Designing a minibinder against a BAR domain-containing protein from Rhabditida

The binder covered one face of a target helix, the loop after it and a small patch from earlier in the chain. This surface, on a BAR domain-containing protein from Rhabditida, mixed aromatic and aliphatic side chains with charged ones.

Target sequence: MLRTFQGYWNSYSTLVNEKDYTEDIERMKASATAIAASLTEFGKTLRETELPNDADSTARILELQTAEKMAIKEEFKIAVRKGFTLLKSVRQLDKKPTPEQLSPTRLHNVTAIERMLVQLEETERSFDSFWTKHERRLRYCLELRQFEDSFRKVGRLAPFTSSS

Starting binder, 88 residues: GDLKKRRKELKKIRKEIKAIIKLLKKLFKKMLKKAKKVYPADDEEDRKEFKKETKRPRKLAKEIIKKKLKELAKVDAELAEVEAAIAA

In silico complex, binder last:
Amino acid sequence: MLRTFQGYWNSYSTLVNEKDYTEDIERMKASATAIAASLTEFGKTLRETELPNDADSTARILELQTAEKMAIKEEFKIAVRKGFTLLKSVRQLDKKPTPEQLSPTRLHNVTAIERMLVQLEETERSFDSFWTKHERRLRYCLELRQFEDSFRKVGRLAPFTSSS
Amino acid sequence: GDLKKRRKELKKIRKEIKAIIKLLKKLFKKMLKKAKKVYPADDEEDRKEFKKETKRPRKLAKEIIKKKLKELAKVDAELAEVEAAIAA
């Protein structure tokens, strides 16, 4: 019957040697692990950052930590791009002119890649939120140090009493 | 002869010091207004950070303005002496 034909078709695709994406998936897991290590180290750096007493130091810290944040954003971008490329490769086996089919191995690989992509995206959103709060703190500190410099500069003004 | 020149100089100095004090107060108000935009009053943690982060610039502004007010008081006192000498 129709379900017997579907079952036969699923068995037939299992007999065709599917590419084993296990190494590609393990490389993706390694990339996620590297990002997690970078996030852990960067998070420690941000939590241990004390707000400086002068504008130049605050601006320097903001510049350095912004560059490190952008390097981490690039790690996310690369990992996500590799994940989508791999997902497309695994899914393209469904585009052959044969009837659409689901194999346990292909379903497992698609699910694993999709779960990792969701996890990367959620982690990046959390990182962005964490960075936004820290950046706000630094930028405000910079504004306060600059106002203090302006107050001191205006406070040192003297009347132009001498017509010299 | 020179008392009237000194009075004119002192009045100019007084006007300039008053302008500096007015500028300092304006800069301080702008700082507080910007600070409230960053740390709105609807979050206990933001309110705590607002107090903590503005404590140092508030103290600095108070001391600098106080110093300028002392300078103004010295000019007012000298102007009063010169005006009294002219009237004598």

The binder met the target mainly through two helices. Below, every mutation is in the binder, while Leu51, Asn53 and all residues numbered above 130 belong to the target. All structures and outcomes were computed, with no affinity measurement behind them. Each step was made on the current lead, the best design up to that point, and compared with it.

The first step changed Glu16 to Asn, Tyr39 to Met and Pro57 to Lys, and gave a poorer predicted binder. In the first helix, Glu16 had touched the target's Pro159 and hydrogen-bonded to the Phe160 backbone; the shorter Asn kept neither contact. Met39, in the connecting loop, still lay against Tyr140. Lys57, in the second helix, formed a salt bridge with Glu148 but sat near Arg145, whose like charge may have offset the gain.

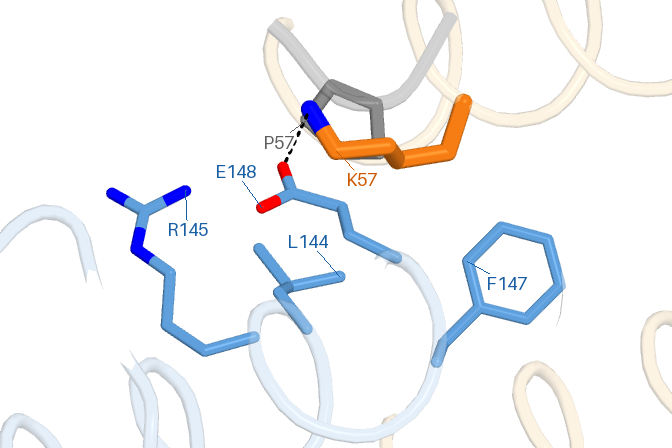
Pro57 to Lys beside target Leu144, Arg145, Phe147 and Glu148, with the old side chain gray, the new one orange and target residues blue. Throughout, dashed lines are the polar contacts of just the one model drawn; the text counts only contacts that most of the models share.

Next came Ile17 to Pro, Leu23 to Ile and Arg56 to Val. This design was far inferior by the score, and no reliable complex emerged. Ile17 had rested on the target's Pro159 and Leu23 on Val154, while Arg56 had hydrogen-bonded to Asn53 and paired with Glu148. Proline tends to break helices, and valine cannot make arginine's polar bonds, so either could have contributed.

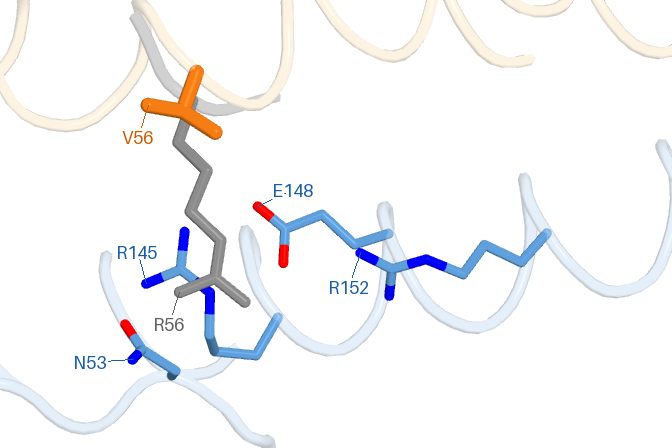
Arg56 to Val, with target Asn53, Arg145, Glu148 and Arg152.

Changing Glu16 to Ile, Val38 to Glu and Asp46 to Gln left the score about level, and the starting design remained the current lead. Ile16 kept the contact with the target's Pro159 but not the backbone hydrogen bond. Gln46 lost the salt bridge to Arg136, and Glu38 formed one with that same arginine, so the two changes may have cancelled.

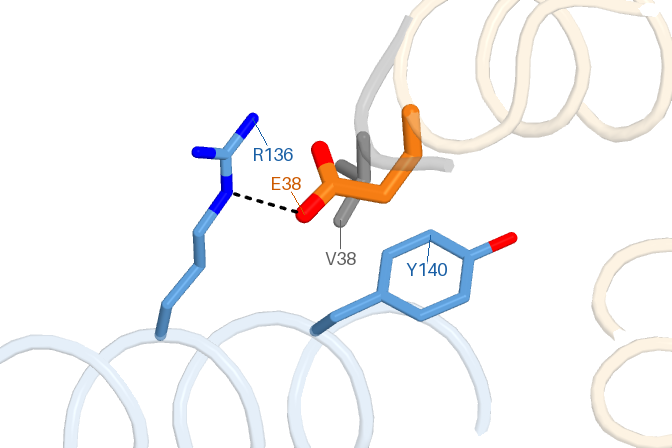
Val38 to Glu, with target Arg136 and Tyr140.

The fourth step, Ile13 to Tyr with Phe28 to Met, was superior by the score and became the current lead. Ile13 had touched only the target's Pro159. Tyrosine lay across Ala158, Pro159 and Phe160 and hydrogen-bonded to the backbone of the first two, a natural fit for a loop offering both nonpolar surface and free backbone groups. Residue 28 only grazed Phe151 before and after. The contacts pointed to Tyr13, although it was not tested alone.

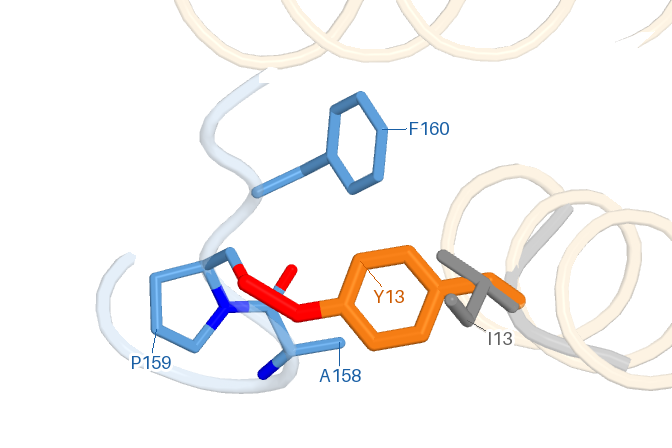
Ile13 to Tyr, with target Ala158, Pro159 and Phe160 and the old binder overlaid on the new pose.

With Leu27 to Tyr, Glu49 to Asp and Lys74 to Arg, the design was expected to be a weaker binder. The two conservative mutations kept their target partners, Arg137 for residue 49 and Phe160 for residue 74. Tyr27 traded Phe151 for Phe147, and the binder's Met31 also left Phe151. A rigid ring at position 27 may have fitted this nonpolar patch less well.

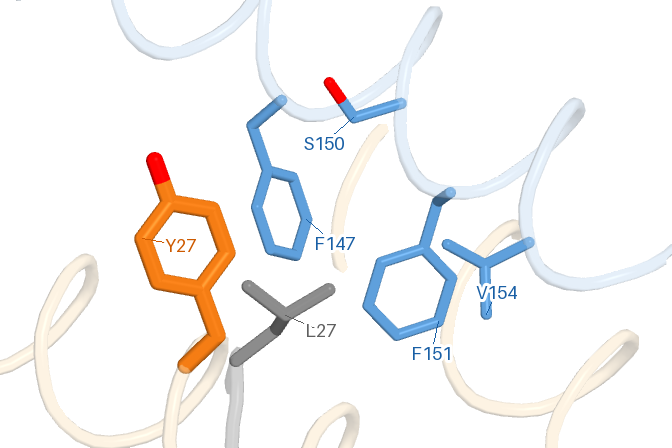
Leu27 to Tyr, with target Phe147, Ser150, Phe151 and Val154.

Val38 to Phe, made alone, produced a better predicted binder and was carried forward. From the end of the first helix, valine had touched the target's Arg136 and Tyr140; phenylalanine spread over Arg139, Tyr140 and Glu143. The binder's Phe50 and Thr54 also engaged Tyr140, the latter through a hydrogen bond. The larger ring probably helped enclose that tyrosine while covering the nonpolar stems of its charged neighbours.

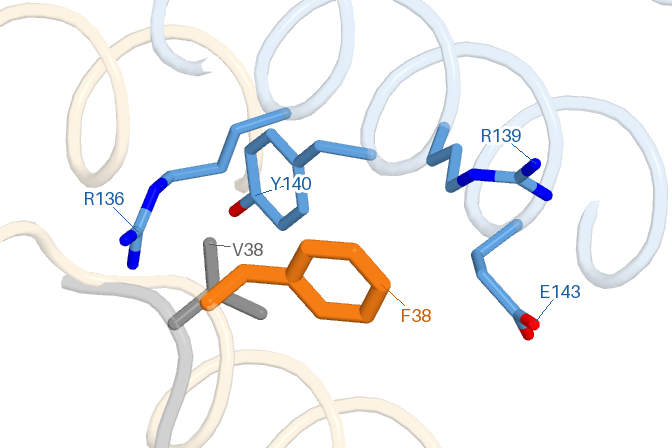
Val38 to Phe, with target Arg136, Arg139, Tyr140 and Glu143.

Leu27 to Met together with Pro57 to Ile made no appreciable difference to the score and was not kept. Met27 reached the target's Phe147, Ser150 and Val154 as well as Phe151. However, the binder shifted, and Ile57 found no lasting partner where proline had touched Leu144 and Glu148. Wider coverage at one position seemed to be balanced by a loss at the other.

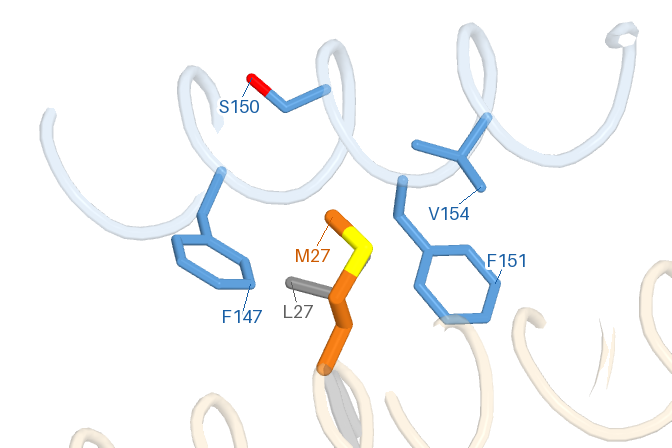
Leu27 to Met, with target Phe147, Ser150, Phe151 and Val154 and the old binder overlaid on the new pose.

The eighth step changed Met31 to Tyr, Ala35 to Tyr and Arg56 to Trp, yielding a much poorer predicted binder. Tyr31 held the target's Leu144 and Phe147 but lost Phe151, and Tyr35 touched Tyr140 just as alanine had. Trp56 only brushed the surface, giving up the hydrogen bonds to Asn53 and the salt bridge to Glu148. Lost polar bonds and added bulk were both plausible causes.

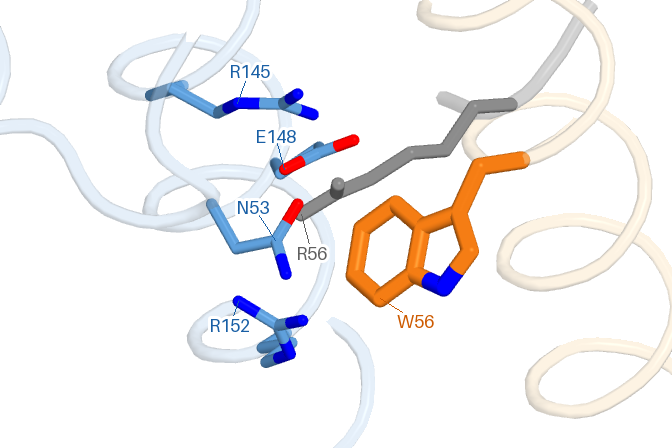
Arg56 to Trp, with target Asn53, Arg145, Glu148 and Arg152.

Combining Leu27 to Met, Met28 to Phe and Pro57 to Ile gave a design expected to be a stronger binder, and it became the current lead. Met27 covered the target's Ser150, Phe151 and Val154, the restored Phe28 met Phe147 instead of Phe151, and Ile57 settled against Leu144, Phe147 and Glu148. Only residue 28 distinguished this design from the seventh step, so phenylalanine mattered in this setting. It may have held the helices in an arrangement that let Ile57 reach the target.

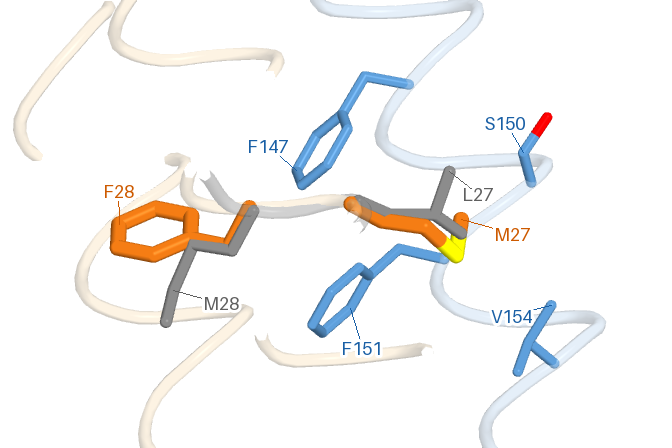
Leu27 to Met and Met28 to Phe, with target Phe147, Ser150, Phe151 and Val154.

After Met27 to Trp, Phe28 to Tyr and Lys68 to Gln, predicted binding was much weaker. Trp27 touched the same target residues as methionine, while Tyr28 left Phe147 and only skimmed Phe151. Lys68 had hydrogen-bonded to the backbone of Gly155 and Leu157, where its positive charge suited the end of the target helix; neutral Gln kept only the bond to Gly155. Crowding and this weaker anchor may both have counted.

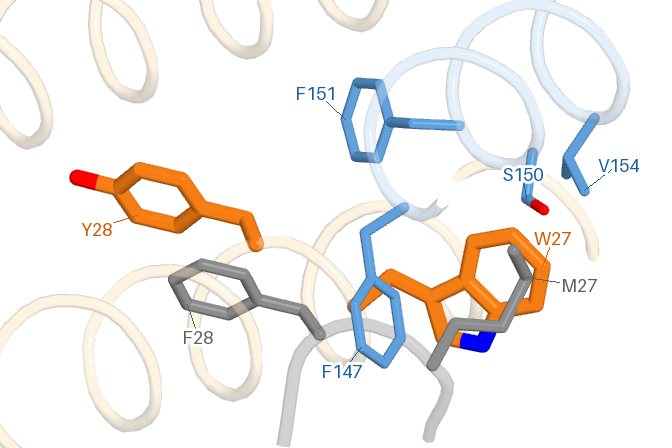
Met27 to Trp and Phe28 to Tyr, with target Phe147, Ser150, Phe151 and Val154.

The single mutation Phe50 to Leu was inferior by the score. From the second helix, Phe50 had leaned on the target's Tyr140. Leucine made no persistent contact, the binder moved, and its Phe28 lost Phe147. Being nonpolar was apparently not enough here without the ring's reach.

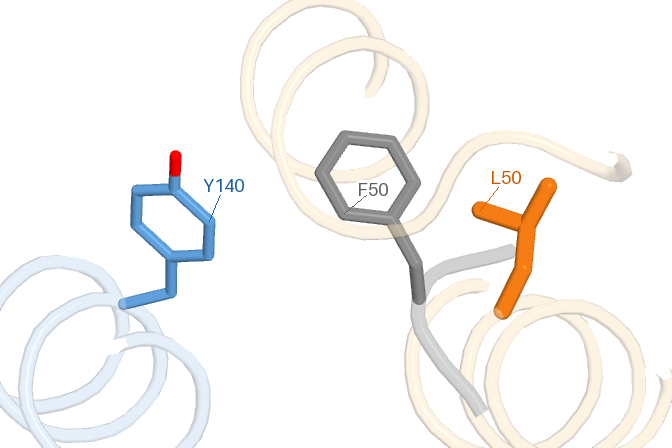
Phe50 to Leu, with target Tyr140.

Ala35 to Phe paired with Phe38 to Leu made a far poorer predicted binder. Leu38 kept the target's Arg139 and Glu143 but let go of Arg136 and Tyr140. Phe35 touched Glu143 and Leu144 in addition to Tyr140, yet the binder's Thr54 lost its hydrogen bond to that tyrosine. Moving the ring one turn along the helix seemed to disturb the fit, though the two mutations were not separated.

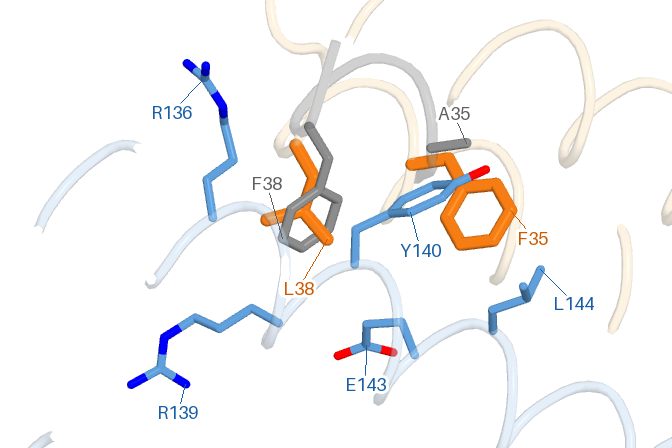
Phe38 to Leu and Ala35 to Phe, with target Arg136, Arg139, Tyr140, Glu143 and Leu144.

The thirteenth step introduced Leu24 to Tyr and Glu45 to Val, and the result was expected to be a much weaker binder. Tyr24 retained the target's Phe151 and Val154 but lost Gly155, while Val45 touched Arg137 where glutamate had lacked a stable partner. The binder shifted, and its Ile17, Ile20 and Leu23 came away from Pro159, Leu157 and Val154, respectively. Tyrosine may have been too large to let the first helix lie close.

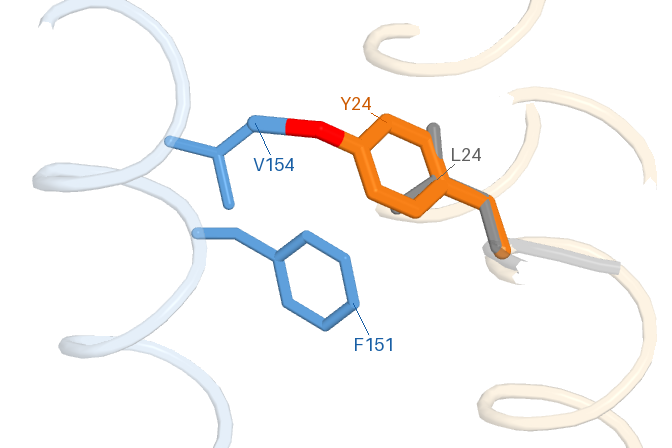
Leu24 to Tyr, with target Phe151 and Val154 and the old binder overlaid on the new pose.

On its own, Thr54 to Ala gave a poorer predicted binder. Alanine has no hydroxyl, so the hydrogen bond to the target's Tyr140 disappeared and the binder changed position. That small polar contact probably helped keep the second helix in register.

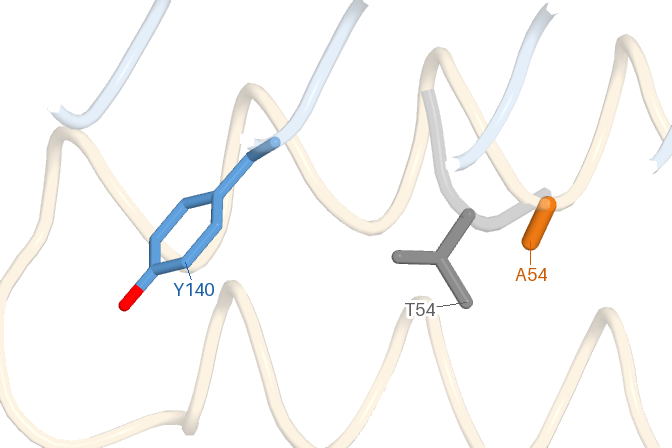
Thr54 to Ala, with target Tyr140.

Glu53 to Ala, another single mutation, was inferior by the score. The binder's glutamate had lain against the target's Leu51 and Leu144 and formed a salt bridge with Arg145. Alanine scarcely reached Leu144, suggesting that both length and negative charge had been useful.

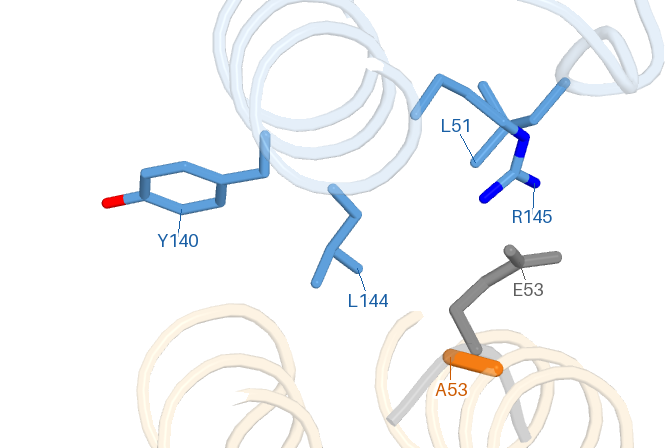
Glu53 to Ala, with target Leu51, Tyr140, Leu144 and Arg145.

Asp46 to Gln, this time alone, weakened predicted binding. Aspartate had sat against the target's Arg137, whereas glutamine hydrogen-bonded to the Lys133 backbone, and the binder's Asp42 lost its salt bridge with Arg136. This basic patch probably preferred an acidic partner. In the third step, the new Glu38 may have masked the same loss of charge.

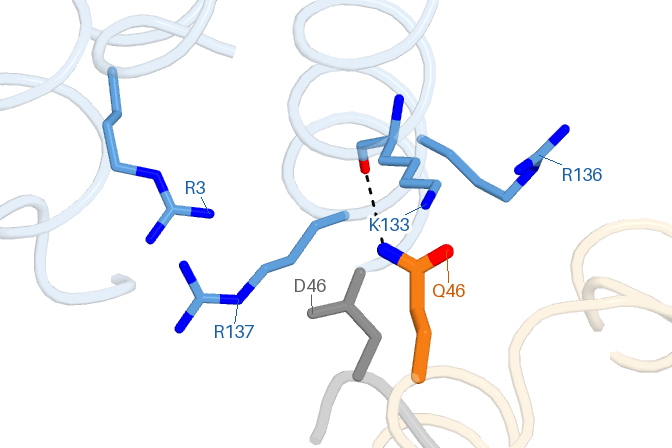
Asp46 to Gln, with target Arg3, Lys133, Arg136 and Arg137.

The best design overall came from the ninth step. It carried Tyr13, Met27, Phe38 and Ile57, with Phe28 back as it began. It was far superior to the starting design by the score, and its interface was predicted with confidence.

Final binder: GDLKKRRKELKKYRKEIKAIIKLLKKMFKKMLKKAKKFYPADDEEDRKEFKKETKRIRKLAKEIIKKKLKELAKVDAELAEVEAAIAA

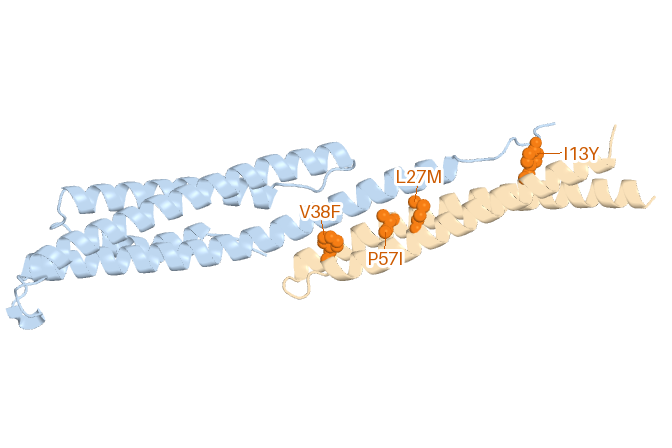
The whole final complex, with the target pale blue, the binder pale orange and side chains that differ from the start as orange spheres.

For this target, the predictions favor a nonpolar strip over Leu144, Phe147, Phe151 and Val154, supplied by the binder's Leu24, Met27, Phe28, Met31 and Ile57. Around the target's Tyr140, they favor aromatic rings at binder positions 38 and 50 and a hydrogen-bonding side chain at 54. At the polar edge, they favor acidic residues at binder position 46, near Arg137, and at 53, facing Arg145. These five positions have the clearest support, since each was tested alone. Evidence from combined mutations also favors Tyr13 on the target loop, Arg56 beside Asn53 and Glu148, and Lys68 at the end of the target helix.

The predictions argue against shrinking the side chains around Tyr140 or removing those acidic charges. Less certainly, because other mutations came with them, they disfavor proline at binder position 17, nonpolar replacements for Arg56, and bulky aromatics at 24, 27, 31 and 35.